# Substitutions in an antibody Fv modelled against phosphoglycolate phosphatase

The starting design was an antibody Fv placed against a sequence from *Bacillus cereus* group phosphoglycolate phosphatase, possibly a single domain of the enzyme.

Target: MPQTKYRYAATSSRKTWLDLTKCAVIGDRWTDIVAGATVHATTILVRTGAGYDALHTYRDKWAHIEPNYIAENFEDATNWVLNQL

Starting Fv: VH: DVQLQESGPSLVKPSQTLSLTCSVTGDSVSSDIWSWIRKFPGNRLEYMGYVNSDGIIYYNPSLKSRISITRDTSKNQYYLDLNSVTTEDTATYYCANLESGYWGQGTLVTVSA VL: DIVLTQSPATLSVTPGNSVSLSCRASQSVQHLLHWYQQKSHESPRLLIKYASTLDSGIPSRFRGRGRGTRFRLSINSVETEDFGMYFCQQDLRTPITFGGGTKLEIK

A model of the two together, with the target as the first chain:
């Protein structure tokens, strides 16, 4: 099911009535970050997997979007999110 | 432990292509990100580019017209080609996995007529 | 390109004393700032990743701090094996860039 660790972190939010501005999107693909930014969610790019490419090879594809945090890995991303609560 | 080893000629003439090989042991070149970095006389480091696990390539824009990075997963090697070299390309060339912090020992390539 | 300016260019220290090295970025690199050591005739060695996280096997006398545009590497009680070059590196923005280095040498 998940393309990235973002899908793991956000899976439970898909079954409830949620205010997406209070949700976090954690992903390793630039398309995940754009999707989250479009709905005004908090966005975290993880550097594992495709994240390095998102920041370097593909940066031009999403140059107008800045993620809220850039995490070393999924653990760093989840720790950061928890510290924002 | 991951080990990287650069190999190739130590002397290249101007206008030729500089070609280097990085041999990787202890990890697969088909996983993670594998970089080329060079260090000029005077200790200035320049990031050249990478190849990732899916074969996706990044080149430093300053080199984009001249650089090629490729890999051979069956030999567990990745390669640097730098076309149309000048004396300004004289440097110690490193292959590296920057995320894990493993670097090769470096190979000095001198560009001289 | 993000320019990383390291200071001082050379730092002379007597073993046992403590030092602090500076890296300043021309624009914010958030916490995506890494530190390397390179001794004479050796390859660079990763010391600190993401501004403050020691890499595996790095002695605790090394400490990194900072965020945004200002970063420091501290070495408490410098040992003889610590002499060499120190580089900062950012990988938030393309292209990935390195600082010009600080040479740590015996006083």
């Amino acid at each position: 099911m998940p393309q990235t660790k973002y899908r793991y972190a956000a899976t439970s939010s898909r079954k409830t009535w949620l205010d997406l501005t209070k949700c976090a999107v954690i992903g390793d693909r630039w398309t995940d970050i754009v999707a989250g930014a479009t709905v005004h969610a908090t966005t975290i790019l993880v550097r594992t997997g495709a994240g390095y490419d998102a920041l370097h090879t593909y940066r031009d594809k999403w140059a107008h979007i800045e993620p809220n945090y850039i995490a070393e890995n999924f653990e760093d991303a989840t720790n950061w999110v928890l510290n924002q609560l | 432990d991951v080990q990287l080893q650069e190999s190739g000629p130590s002397l290249v003439k101007p206008s030729q292509t500089l070609s280097l090989t990085c041999s990787v042991t202890g990890d697969s070149v088909s996983s993670d990100i594998w970089s080329w970095i060079r260090k000029f006389p005077g200790n200035r480091l320049e990031y050249m580019g990478y190849v990732n696990s899916d074969g996706i390539i990044y080149y430093n824009p300053s080199l984009k017209s001249r650089i090629s990075i490729t890999r051979d997963t069956s030999k567990n090697q990745y390669y640097l080609d730098l076309n149309s070299v000048t004396t300004e390309d004289t440097a110690t060339y490193y292959c590296a996995n920057l995320e894990s912090g493993y670097w090769g020992q470096g190979t000095l390539v001198t560009v001289s007529a | 390109d993000i320019v990383l300016t390291q200071s001082p260019a050379t730092l002379s220290v007597t073993p046992g004393n403590s030092v602090s090295l500076s890296c300043r970025a021309s624009q914010s690199v958030q916490h995506l700032l890494h530190w390397y050591q390179q001794k004479s005739h050796e390859s660079p060695r990763l010391l600190i990743k993401y501004a403050s996280t020691l890499d595996s096997g790095i002695p605790s006398r090394f400490r990194g701090r900072g965020r945004g545009t200002r970063f420091r590497l501290s070495i408490n009680s410098v040992e003889t094996e610590d002499f060499g070059m120190y580089f900062c590196q950012q990988d938030l923005r393309t292209p990935i860039t390195f600082g010009g280095g600080t040479k740590l040498e015996i006083k």

Numbering is sequential along each chain. H: and L: mark the heavy and light chains, and unprefixed residues belong to the target. All structures and changes in binding were computed, and none was checked by experiment.

The heavy chain, mainly through CDR-H2, lay against a helical stretch containing Y52, D53, H56, T57 and Y58. The light chain covered strand residues Y69 and I70 and reached E66 and E72. Both H:E99 and L:D91 formed salt bridges with the loop residue R47. Each variant was built on, and compared with, the running best.

## H:L98S

H:L98S left predicted affinity essentially unchanged and was not kept. Leucine and serine at this CDR-H3 position both only grazed Y52, suggesting that the side chain contributed little.

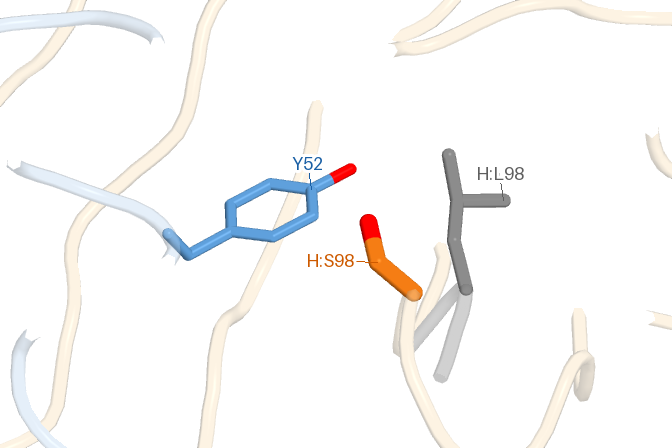
H:L98S beside Y52, with the old side chain gray, the new one orange and target residues blue. In every panel, a dashed line is a polar contact in that particular model; a bond that most other predictions lack is treated as absent in the text.

## L:H31Y + L:K49S

L:H31Y + L:K49S was predicted to bind more weakly. In CDR-L1, histidine had packed on Y69 and I70 and hydrogen-bonded to the I70 backbone. Tyrosine kept the Y69 contact but bonded instead to D76 and the E72 backbone. In the framework, serine gave up the lysine's salt bridge with E72. Either change could have been responsible.

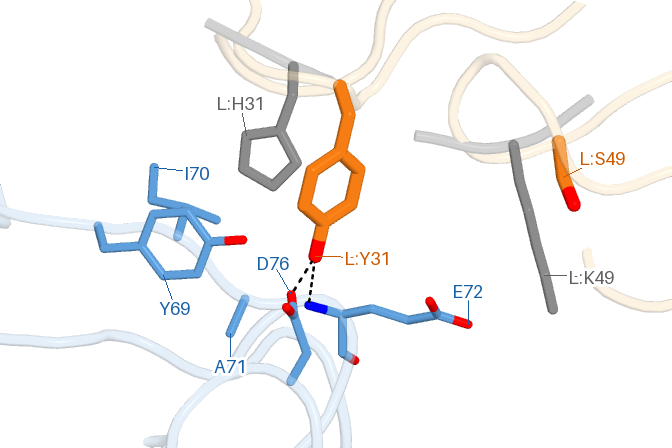
L:H31Y + L:K49S with Y69, I70, A71, E72 and D76.

## H:I57T + L:D91G

Predicted affinity decreased with H:I57T + L:D91G. Glycine in CDR-L3 preserved the backbone hydrogen bonds to R47 and H56 but removed the salt bridge with R47. In CDR-H2, position 57 lost its backbone bond to T57, and neighboring H:I56 lost its packing. This variant could not separate the two effects.

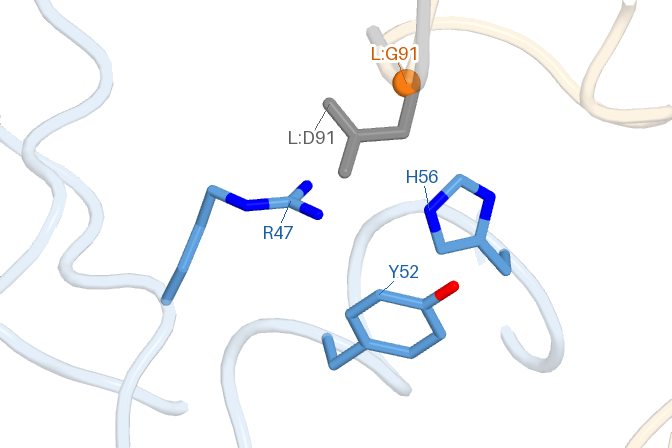
L:D91G with R47, Y52 and H56.

## L:H31L

L:H31L decreased predicted affinity. Leucine made only marginal contact with Y69 and lacked the bond to the I70 backbone. The exposed strand backbone probably needs a polar partner, which an aliphatic side chain cannot supply.

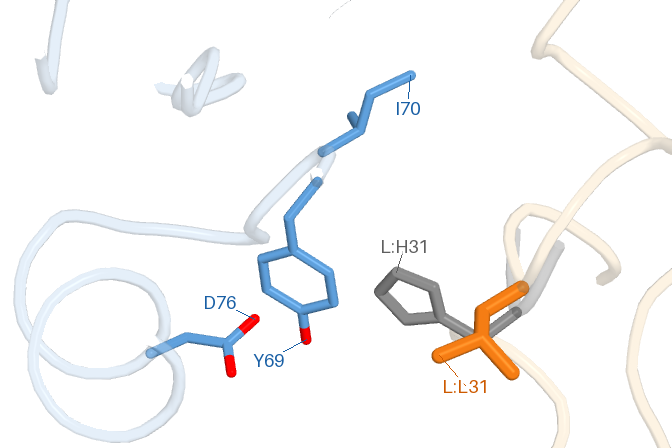
L:H31L with Y69, I70 and D76.

## L:L92Y

With L:L92Y, predicted affinity increased, and this variant became the running best. The CDR-L3 leucine had scarcely reached L55 and I70, whereas tyrosine packed on I70 and hydrogen-bonded to E66. L:Q30 also gained bonds to the backbone of P67 and I70, and L:R93 to that of A63. A ring tipped with a hydroxyl appears to suit a site where a hydrophobic residue adjoins an acidic one.

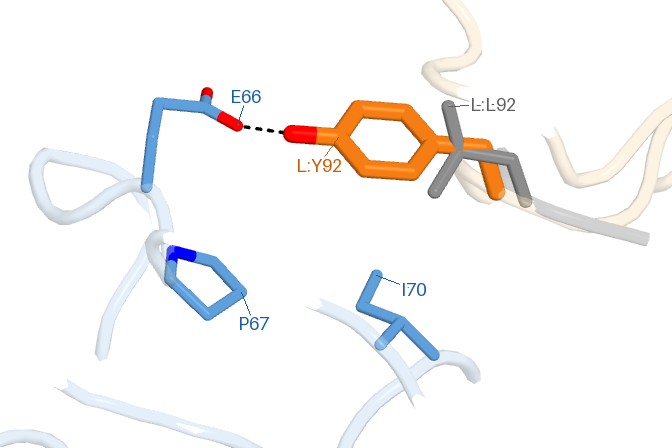
L:L92Y with E66, P67 and I70.

## L:L33V + L:Y50D

L:L33V + L:Y50D was predicted to bind more tightly, and both substitutions were carried forward. In CDR-L2, tyrosine had hydrogen-bonded to R47 and packed on R47 and E72. Aspartate formed a salt bridge with R47, despite lying near the like-charged E72, while H:E99 lost its own bridge to that arginine. Position 33 in CDR-L1 had no stable target contact before or after. The new charge pair is a plausible explanation, but neither substitution was tested alone.

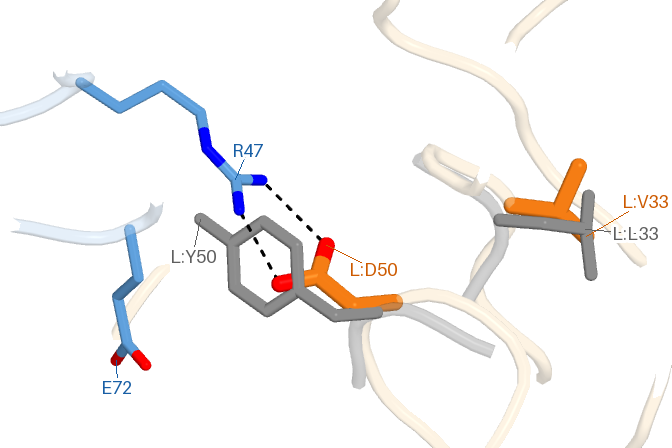
L:L33V + L:Y50D with R47 and E72.

## H:I56N + L:T94L

H:I56N + L:T94L caused a large decrease in predicted affinity. In CDR-H2, asparagine traded the isoleucine's packing on D53 and T57 for a hydrogen bond to Y58. In CDR-L3, leucine packed on H56, whereas threonine had packed on R59. Nearby, H:Y50 and H:I57 lost hydrogen bonds, suggesting a wider loosening against the helix that could not be assigned to either substitution.

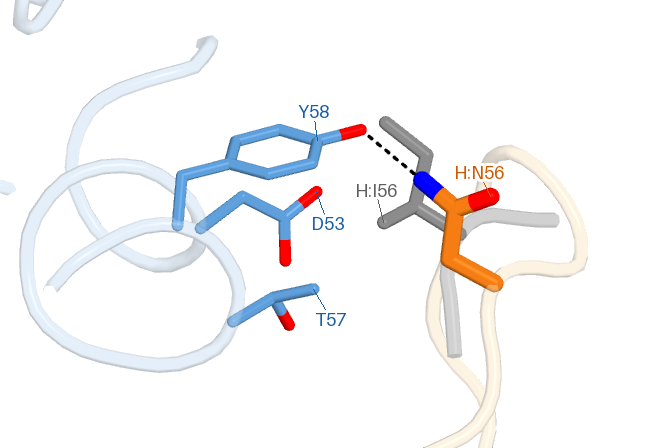
H:I56N with D53, T57 and Y58.

## L:D91W

The L:D91W variant was predicted to bind far more weakly. Tryptophan packed on R47, Y52 and L55 and kept the backbone bond to H56, but lost the aspartate's hydrogen bond to Y52. The added surface apparently could not replace a small acidic group in this polar site.

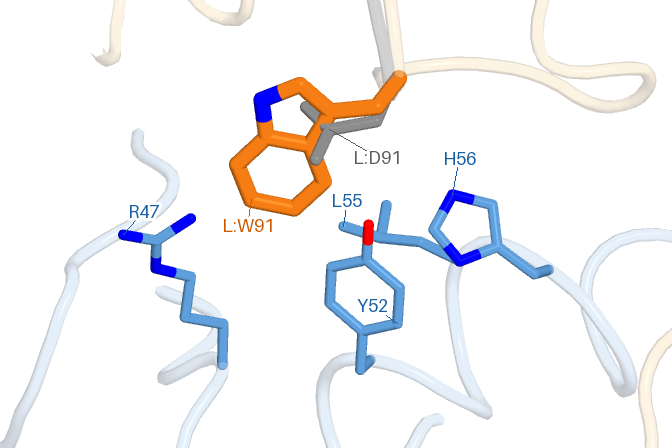
L:D91W with R47, Y52, L55 and H56.

## H:I57T

Alone, H:I57T had no clear effect on predicted affinity and was not retained. The bond to T57 came from the backbone and survived the substitution. This pointed to L:D91G as the likelier cause of the earlier paired result, although the background had since changed.

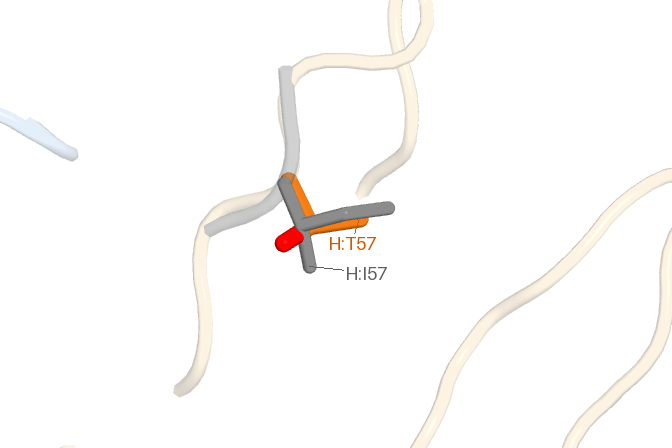
H:I57T, with no target residue near enough to be drawn.

## H:I33F

H:I33F was predicted to bind about as tightly as the running best and was set aside. Both side chains packed on Y52, so this CDR-H1 position seemed to accept either hydrophobic shape.

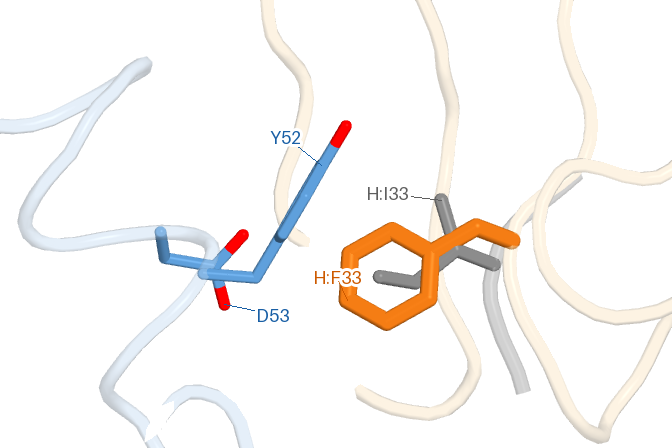
H:I33F with Y52 and D53.

## H:Y58K

Predicted affinity decreased with H:Y58K. The CDR-H2 tyrosine had packed on H56, while lysine lay against T57. Bonds from H:Y50 to D53 and from H:I57 to T57 also disappeared. The ring may have helped seat this loop in a way that a flexible, charged chain could not.

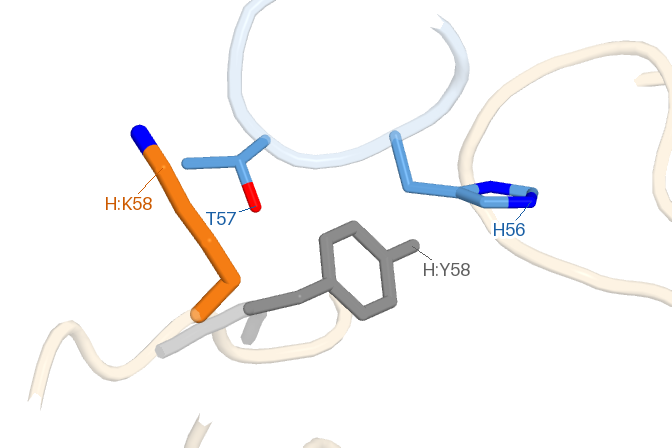
H:Y58K with H56 and T57.

## L:H31N

L:H31N was predicted to bind more weakly. Asparagine only brushed I70, losing both the Y69 packing and the bond to the I70 backbone. Polarity alone was evidently insufficient: like tyrosine and leucine, it failed to reproduce the histidine's pair of contacts.

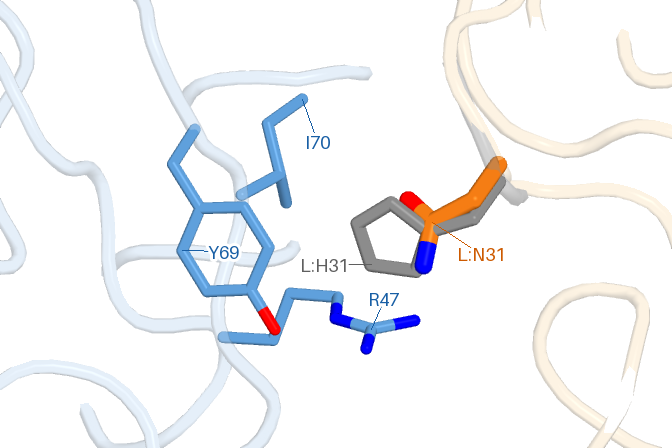
L:H31N with R47, Y69 and I70.

## H:I56N + L:Y92L

Combining H:I56N + L:Y92L decreased predicted affinity. Asparagine hydrogen-bonded to D53 but gave up packing on T57. Restoring leucine at L:92 removed the bond to E66 and most of the I70 contact, along with the neighboring bonds to P67 and A63. This agreed with the earlier result for tyrosine, though H:I56N may also have contributed.

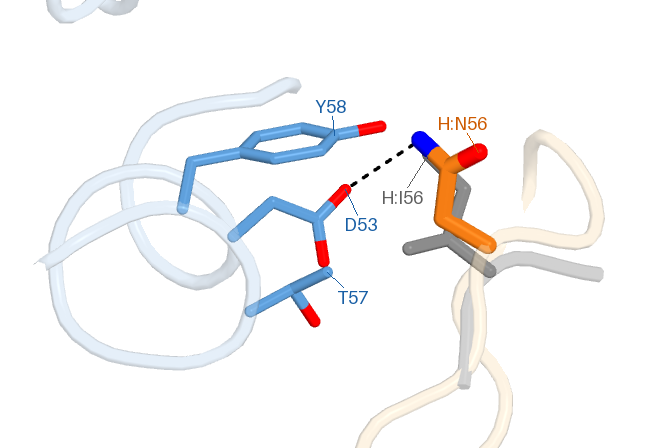
H:I56N with D53, T57 and Y58.

## H:I56L

Even the conservative H:I56L was predicted to bind more weakly. Leucine kept the packing on D53 and T57 and added Y58, so the contacts did not explain the decrease. The β-branched shape of isoleucine, absent from both leucine and asparagine, may matter here.

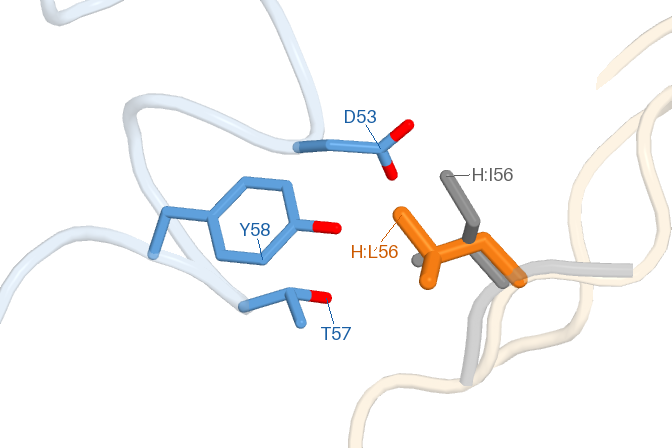
H:I56L with D53, T57 and Y58.

## H:Y50M

H:Y50M increased predicted affinity and became the running best. The CDR-H2 tyrosine had packed on Y52 and H56 and hydrogen-bonded to D53 and T57. Methionine lacked those bonds and packed on H56 and T57. H:I33 gained packing on D53, and H:N52 on D53 and T57, while H:I56, H:I57 and H:Y58 lost contacts. The slimmer, flexible side chain may have let the helix settle more favorably against the heavy chain.

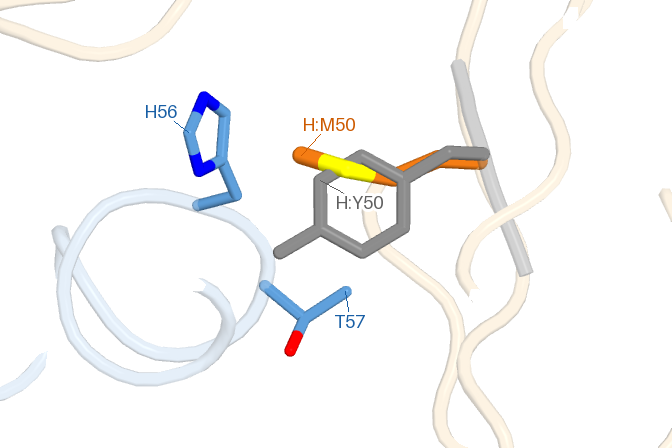
H:Y50M with H56 and T57, the previous binder superposed on the new pose.

## H:D54S + L:R93N

H:D54S + L:R93N was predicted to bind more weakly. Serine removed a CDR-H2 negative charge near D53 and made no stable contact. In CDR-L3, asparagine still packed on R59 but lost the arginine's salt bridge with E66 and its bond to the A63 backbone. Those losses probably outweighed any relief of repulsion near D53 and R59, although neither substitution was isolated.

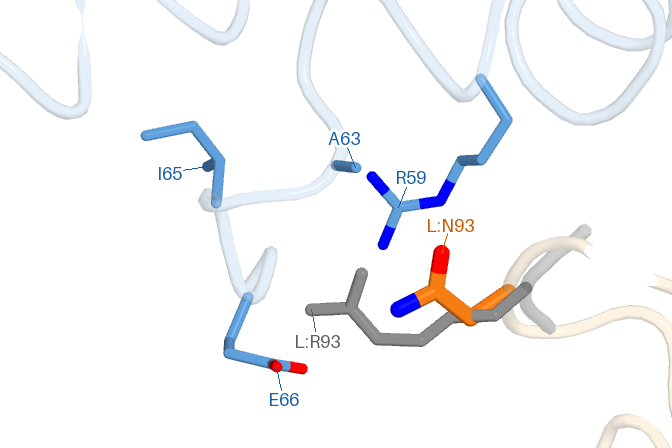
L:R93N with R59, A63, I65 and E66.

## H:D54N + L:D91N

Predicted affinity decreased sharply with H:D54N + L:D91N. Asparagine at H:54 removed the like charge near D53 and barely reached Y58. At L:91, asparagine kept a hydrogen bond to H56 but no longer packed on it, and bonds from L:Y92 to R59 and from L:T94 to D60 vanished. Every replacement of L:D91 had accompanied weaker predicted binding, hinting that its carboxylate matters, but a contribution from H:D54N could not be excluded.

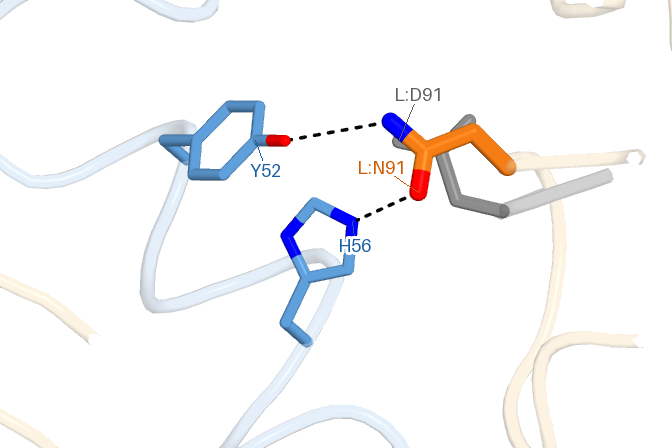
L:D91N with Y52 and H56.

## The resulting design

The best design overall carried H:Y50M + L:L33V + L:Y50D + L:L92Y. It was predicted to bind far more tightly than the starting Fv, and its interface was modelled with confidence.

Final Fv: VH: DVQLQESGPSLVKPSQTLSLTCSVTGDSVSSDIWSWIRKFPGNRLEYMGMVNSDGIIYYNPSLKSRISITRDTSKNQYYLDLNSVTTEDTATYYCANLESGYWGQGTLVTVSA VL: DIVLTQSPATLSVTPGNSVSLSCRASQSVQHLVHWYQQKSHESPRLLIKDASTLDSGIPSRFRGRGRGTRFRLSINSVETEDFGMYFCQQDYRTPITFGGGTKLEIK

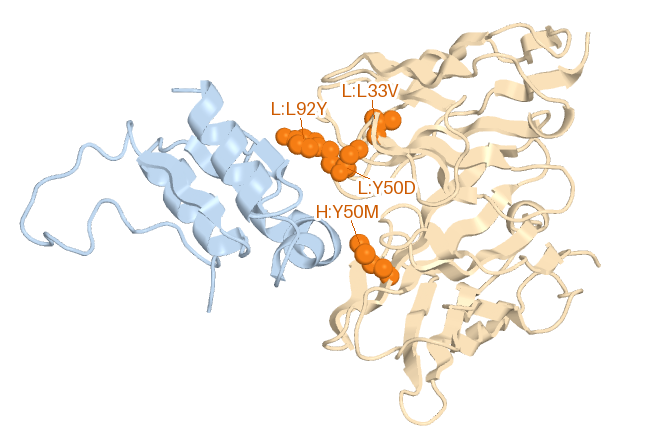
The final complex, with the target pale blue, the binder pale orange and side chains that differ from the start as orange spheres.

## What the predictions favor

Along the helix from Y52 to Y58, the predictions favored mostly hydrophobic packing: methionine at H:50, isoleucine at H:56 and either isoleucine or phenylalanine at H:33. H:N52, never varied, supplied hydrogen bonds to D53 and T57. Aspartate was preferred at L:91 beside H56, and aspartate at L:50, introduced together with L:V33, paired with R47.

At E66, Y69 and I70, the predictions favored side chains that both pack and hydrogen-bond, namely histidine at L:31 and tyrosine at L:92, with L:R93 providing a positive charge for E66.

They argued against bulk or loss of charge at L:91, replacement of L:H31 or H:I56, and lysine at H:58. Removing like charges brought no predicted gain in variants that also gave up neighboring interactions, and extra contacts alone were a poor guide to predicted affinity.